# Varying an antibody Fv against UPF0102 protein HCG48_11590

The starting design is an antibody Fv modelled against a patch of helices and loops on HCG48_11590, a UPF0102 protein from Cyanophyceae.

Target sequence: MSHPPPSGDFPAPRNADPGRAGEDLIARYLHAKGWQILHRRWRCRWGEIDVIALDPTGGTLPTPTLAFVEVKTRNRRSWDAGGLLALTPKKQAKLWKAAGLFLGQFPDFADYPCRFDLALVVREGTTLAIADYLPSAFEQ

Starting design: VH: QVQLVQSGAEVKKPGSSVKVSCKASGGTFINLGSHWVRQAPGQGLEWIGRIRLTFGVTNYNQKFKGRATITADKSTSTAYMELSSLRSEDTAVYYCARLIIIDNIHHEYWGQGTLVTVSS VL: QIQLTQSPSSLSASVGDRVTITCSASSSVSYIYWYQQKPGKAPKAWIYYTSRLQSGVPSRFSGSGSGTDYTLTISSLQPEDFATYYCQQFVSVPRTFGGGTKVEIK

Computed backbone of the complex, before any changes:
């Protein structure tokens, strides 16, 4: 019961950078949907994965699915200017390699289908809101 | 329909090695991983290890670590399991199993099994 | 490693009977798979993720449970259901199987 229900405006944590506050909001959102949050800011030599979670519904699949979630947090002004919503090919390649390392280090999750998701968070002043959640934002 | 076909039965002497192959055929699918399981005569099922083909990640039952090697050749859709330093208690039917997604449906297919007999 | 204890190890039942097989884990698991194996044949995936029937499995089969206690139920036993049923956990390495339950038709 530590995570709020579906998206809405939340105060940013007091001493957090803006990216961390957006990641915290997404983790709470996914947890409220019944997802299991496995890791936050999981680091390896290929970079960092913002949120790693198990989606019990699988989205379009009839099986639980491991989601590697990239969180983009933008202030309102940047968002209205048509900010970048897609992941660059370079970032996609790094996320792919990082996911492989995660599966090697955490074999208990290595048999799930994998998915790469994009979460969009808008910050306006001291409040955050989830603008969108894009499952399967890019393909293997 | 997906089919997994394993290499034929083998008779081996103690101390030798065996390499069993498992080829997948029969359509287009997303391959989640290949597992190896064995069953000694009259006994239950024992997991040996797996390879997650897309990522190349392997994991082994510690019981077989150092003796078992699981590999794959994506170009032929074939997985391999090699077991070294064979002993009489390694006599078993060796199965491959694949976790596959076809038309957004999760499947697990098993090969027909390969009998490996270890005797002096 | 997580040990799975199946009960009973064997049973005999008549066509039409309701049959229940249990699988008890030594520590909590998230999901259980069930496999059917007929003599001389490879195991077949039967139920995945505790309760989801594999394609082609008759609806008289069901799976349920959570934590450490899981069941496979056949609501009305048929002659083609004689086989050995195995549970399997995939929560931790090594993946482990229960000892099996042999179902015999009278």

All structures and binding effects here are computed, not measured. Numbering is sequential along each chain. Antibody residues are marked heavy or light, and unmarked residues belong to the target.

Heavy R50 and light R95 form salt bridges with target D111, which also hydrogen-bonds to heavy H35. On one side, heavy F55 lies against the helical residues W96, A99, G100 and L103. On the other, CDR-H3 and the light chain meet the loop from L61 to P64. Each variant is made from the best design so far, called the parent.

## Heavy R50H/L99D with light V91I

Heavy R50 pairs with D111 and hydrogen-bonds to the P107 backbone, heavy L99 rests against D111, and light V91 grazes D108. How would a variant with these three changes compare with the parent?

Prediction: Much lower affinity. No reliable pose emerges. The changes cannot be separated, but removing a positive charge and adding a negative one beside D111 is probably costly.

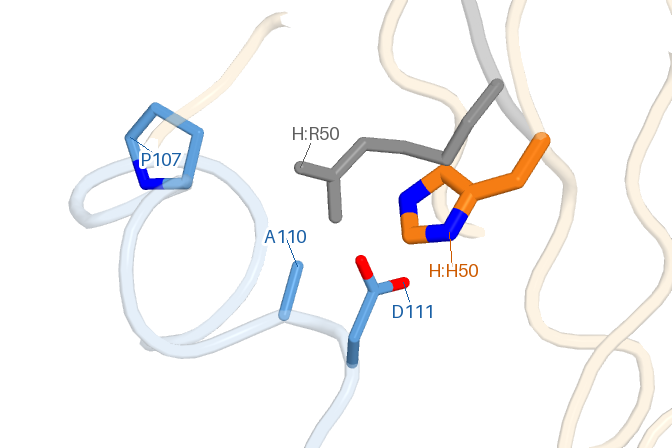
Heavy R50H near P107, A110 and D111, with the old side chain gray, the new one orange and target residues blue. Throughout, dashed lines are the polar contacts of just the one model drawn; the text goes by what most predictions agree on, which may be fewer bonds.

## Heavy T54Y

Heavy T54, in CDR-H2, sits against W96. Does tyrosine here gain or lose affinity?

Prediction: It loses affinity. The complex cannot be placed with confidence, so crowding by the larger ring is only a possible explanation.

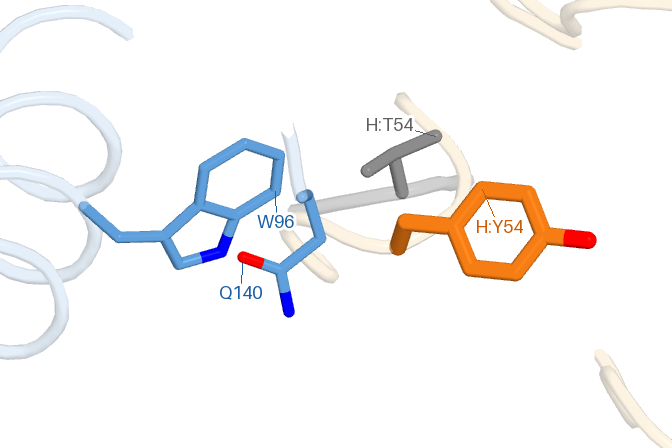
Heavy T54Y with target W96 and Q140.

## Heavy R52S

Heavy R52 reaches from CDR-H2 to hydrogen-bond with the backbone of A110 and Y112. Would you keep a serine variant or drop it?

Prediction: Drop it, as binding is expected to suffer badly. There is no dependable pose to inspect, but serine is probably too short to reach the backbone groups that arginine engages.

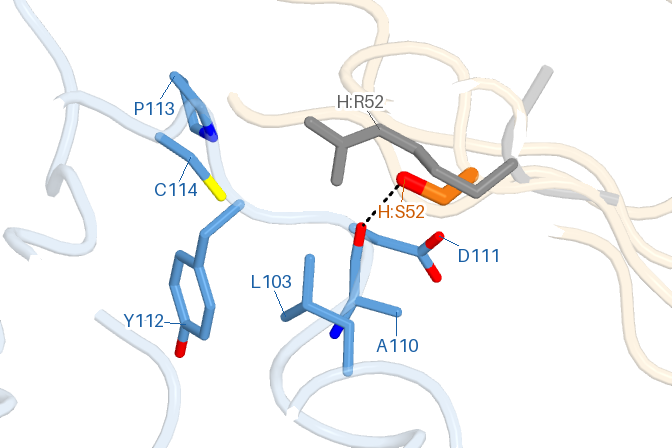
Heavy R52S with target L103 and A110 through C114.

## Heavy I105K

Heavy I105, in CDR-H3, only brushes P62. Can you tell whether lysine loses or gains affinity relative to the parent?

Prediction: Neither, and the parent stays. Lysine also just brushes P62, which suggests that this side chain contributes little to the interface.

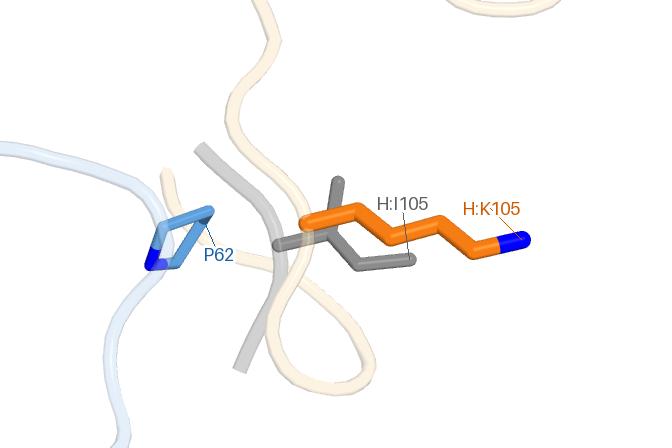
Heavy I105K with target P62.

## Heavy T54E

Heavy T54 offers W96 a small, neutral side chain. What happens to binding with glutamate instead?

Prediction: It improves, and this variant becomes the parent. Heavy E54 still lies against W96, while light Y31 loses its contact with P64. A flexible, charged side chain may suit this spot better than threonine or tyrosine, but the contacts do not explain the gain.

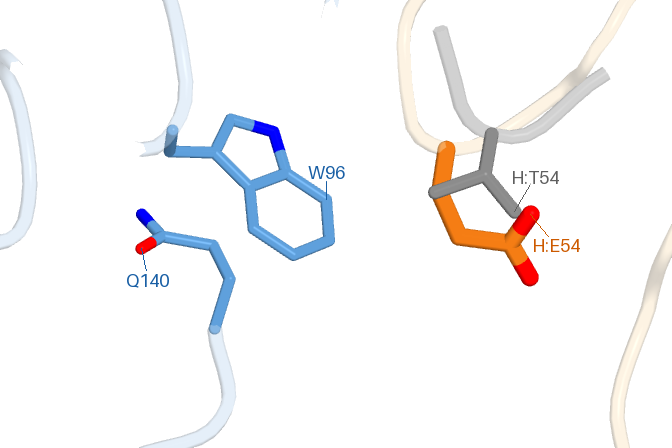
Heavy T54E with target W96 and Q140.

## Heavy G33H/R50Y with light V93H

Heavy G33 scarcely reaches D111, while heavy R50 engages both D111 and the P107 backbone. Light V93 rests on P107 and hydrogen-bonds through its own backbone to D108. If all three change together, how does affinity compare?

Prediction: It is far lower than the parent's, and the pose is uncertain. Losing the arginine's salt bridge is a plausible cause, though either histidine could contribute.

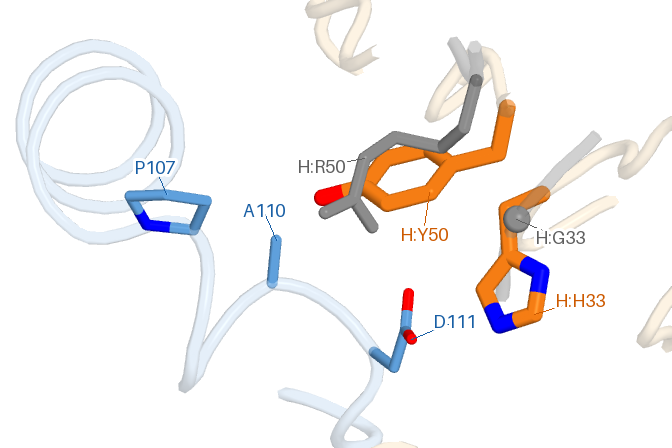
Heavy G33H/R50Y with target P107, A110 and D111.

## Heavy I105S/E108F with light V91S

In CDR-H3, heavy I105 grazes P62 and heavy E108 has no consistent target contact. In CDR-L3, light V91 grazes D108. Does this combination gain or lose affinity?

Prediction: It gains affinity, and all three changes carry forward. The new residues touch the target no more than the old ones did. Elsewhere, heavy R50 now meets A110, light Y31 meets Y112, and light R95 hydrogen-bonds to the P107 backbone. The loops may settle more favorably, though no single change can take the credit.

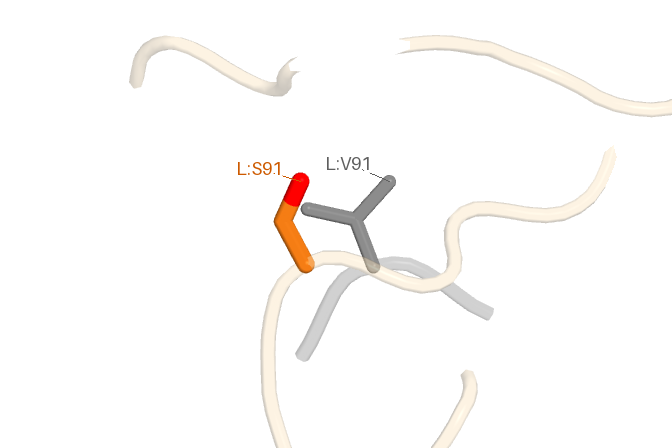
Light V91S, with no target residue near enough to draw.

## Heavy L32R

Heavy L32, in CDR-H1, lies against P113. Is an arginine variant one to keep or to drop?

Prediction: Drop it, since modelled binding weakens. Arginine still touches P113, but among the shifts elsewhere, heavy I101 loses a contact with P62. Proline's nonpolar ring probably prefers leucine to a long, charged neighbor.

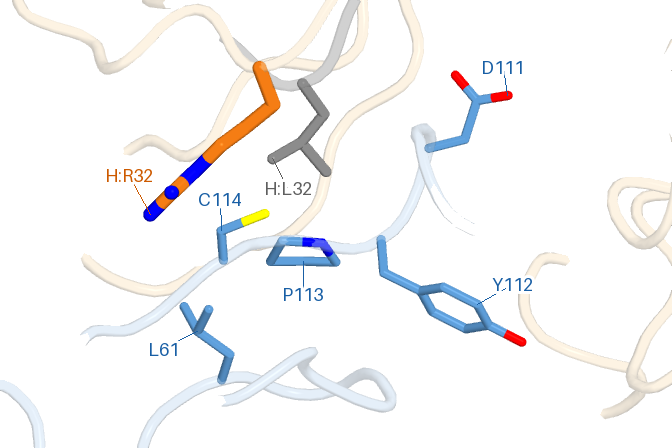
Heavy L32R with target L61 and D111 through C114.

## Heavy V57I

Heavy V57, in CDR-H2, now touches G100, L103 and G104 on the target helix. Would you expect isoleucine to lose or gain affinity?

Prediction: Neither gain nor loss, so valine stays. Isoleucine retains only the L103 contact, and heavy R50 parts from A110. A similar branched, nonpolar side chain appears to be tolerated despite these shifts.

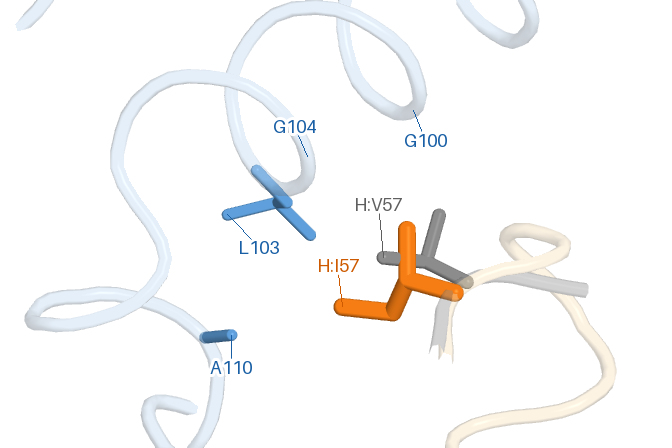
Heavy V57I with target G100, L103, G104 and A110.

## Heavy V57K/I101T/H106S

Heavy V57 rests on the helix, while in CDR-H3 heavy I101 touches P62 and P113 and heavy H106 touches T63. What happens to binding when all three are replaced?

Prediction: It gets much weaker. Lysine lies against G100 and L101, threonine makes no lasting contact, and serine only skims T63 and P113. Heavy R50 also loses its contacts with P107 and A110, and heavy N59 leaves P107. The likely cause is packing lost in several places at once.

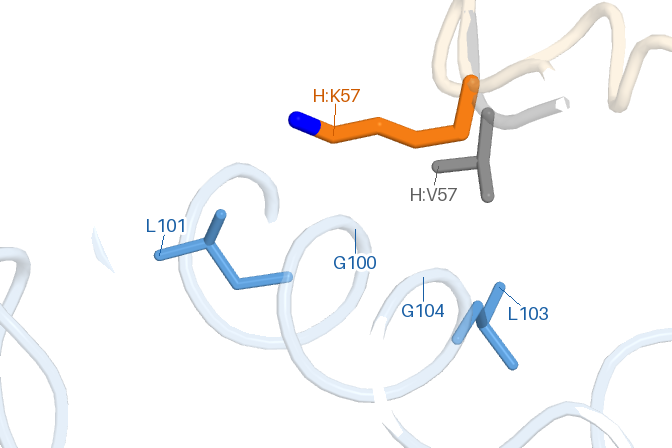
Heavy V57K with target G100, L101, L103 and G104.

## Heavy S34D

Heavy S34, in CDR-H1, makes no regular contact with the target. How would a version differing only by aspartate here compare in affinity?

Prediction: Higher affinity, making this the new parent. Aspartate makes no regular contact either. Heavy F55 gains a contact with F116 and heavy E54 settles against W96, while heavy R50 leaves A110 and heavy V57 leaves G100. The benefit seems indirect, perhaps through repositioning of the neighboring CDR-H2.

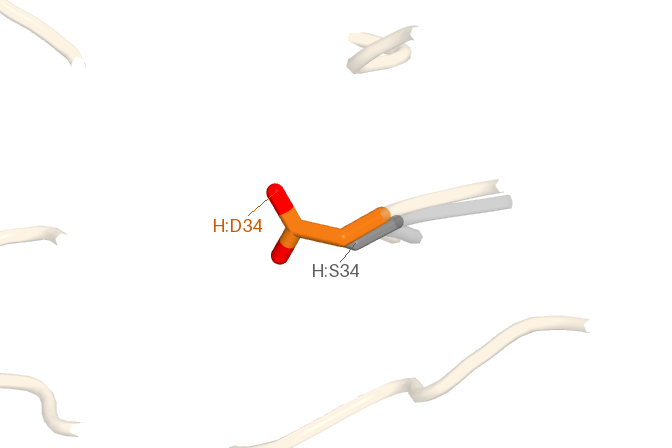
Heavy S34D, with no target residue near enough to draw.

## Light R95D

Light R95, in CDR-L3, forms a salt bridge with D111, rests against D108 and hydrogen-bonds to the D108 backbone. Does aspartate gain or lose affinity?

Prediction: It loses a great deal. The new carboxylate sits close to that of D111, so repulsion probably replaces attraction. The hydrogen bonds from heavy R50 to P107 and from light V93 to D108 also disappear.

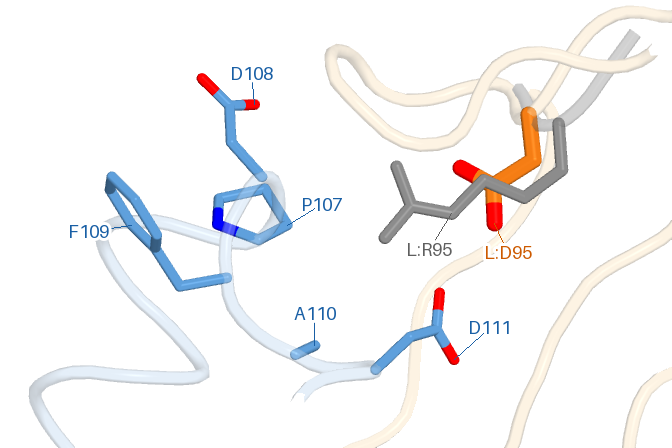
Light R95D with target P107 through D111.

## Heavy L99F/I101L with light R95S

Heavy L99 touches D111, heavy I101 touches P113, and light R95 engages D108 and D111. Would you keep this triple variant or drop it?

Prediction: Drop it, because computed binding suffers. Both heavy replacements keep their partners, but serine has no stable target contact. Light S30 gains a hydrogen bond to D108, while heavy R50 loses its bond to P107. The missing salt bridge probably matters. Absence of repulsion could explain why the loss is milder than with light R95D, although the heavy changes blur that comparison.

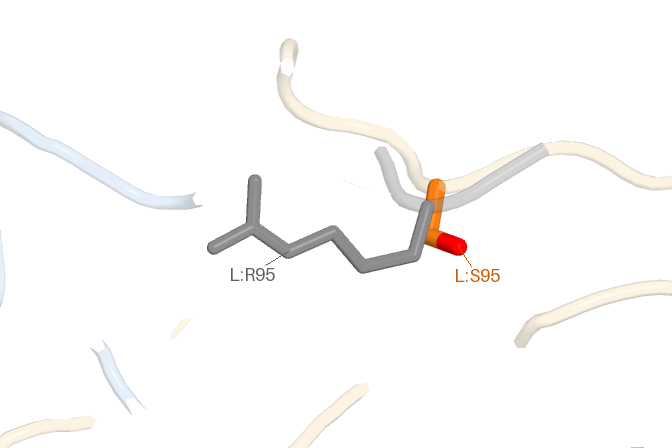
Light R95S, with the old binder laid onto the new pose and no target residue near enough to draw.

## Heavy R52W

Heavy R52 still hydrogen-bonds to the backbone of A110 and Y112. Could you say whether tryptophan loses or gains affinity relative to the parent?

Prediction: It loses affinity. The ring lies against L103, A110 and C114, but both of the arginine's hydrogen bonds are gone. Heavy R50 also switches its backbone bond from P107 to A110. The new packing may partly compensate, in a way that serine could not.

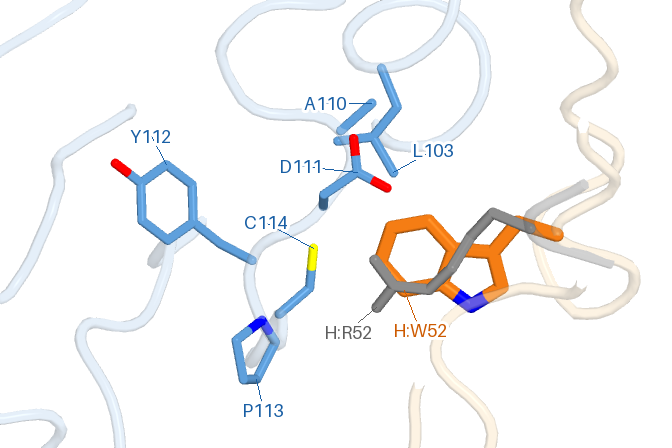
Heavy R52W with target L103 and A110 through C114.

## Heavy N59Y

Heavy N59, in CDR-H2, rests against P107. What does tyrosine do to binding?

Prediction: Binding gets weaker. Tyrosine keeps P107, adds A110 and hydrogen-bonds to the L103 backbone. However, heavy V57 trades L103 and G104 for G100, and heavy R50 moves its backbone bond from P107 to A110. The ring may cost more by displacing its neighbors than it earns through its own contacts.

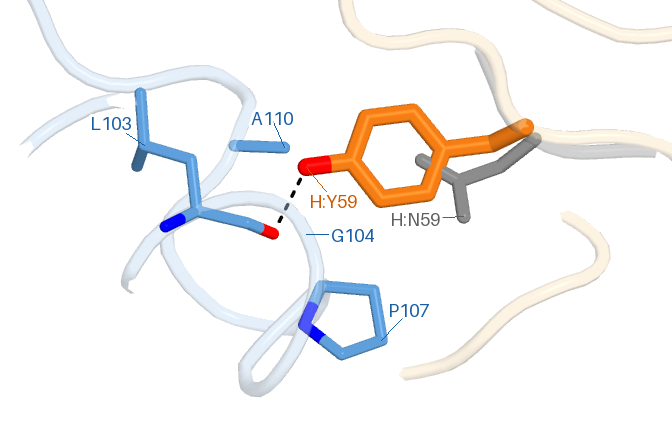
Heavy N59Y with target L103, G104, P107 and A110.

## The resulting design and the target's preferences

The highest-ranked design carries heavy S34D/T54E/I105S/E108F and light V91S. It is predicted to bind far better than the start, with a confidently modelled interface.

Final design: VH: QVQLVQSGAEVKKPGSSVKVSCKASGGTFINLGDHWVRQAPGQGLEWIGRIRLEFGVTNYNQKFKGRATITADKSTSTAYMELSSLRSEDTAVYYCARLIIIDNSHHFYWGQGTLVTVSS VL: QIQLTQSPSSLSASVGDRVTITCSASSSVSYIYWYQQKPGKAPKAWIYYTSRLQSGVPSRFSGSGSGTDYTLTISSLQPEDFATYYCQQFSSVPRTFGGGTKVEIK

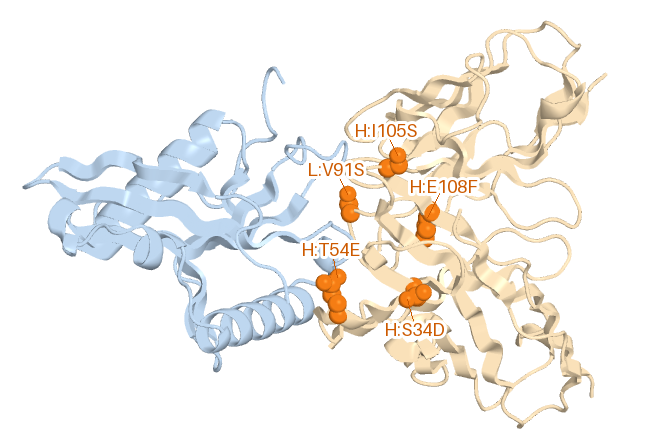
The whole final complex, with the target pale blue, the binder pale orange and side chains that differ from the start as orange spheres.

The predictions favor positive charge around target D111, supplied by heavy R50 and light R95 alongside a hydrogen bond from heavy H35. The case for light R95 is more direct, since heavy R50 changes only in combinations. They also favor heavy R52, whose long side chain reaches the backbone on either side of D111.

Nonpolar packing surrounds this polar center. Heavy F55, which is never varied, covers the helix from W96 to L103 and reaches C114 and F116. Valine or isoleucine serves at heavy position 57, and heavy L32 and heavy I101 cover P113. Beside W96, glutamate is favored over threonine or tyrosine at heavy position 54. Positions with little direct contact can also improve predicted binding, as heavy S34D shows.

The predictions argue against negative charge next to D111, removal of the three central arginines, arginine at heavy position 32, and the bulky rings tried at heavy positions 52, 54 and 59.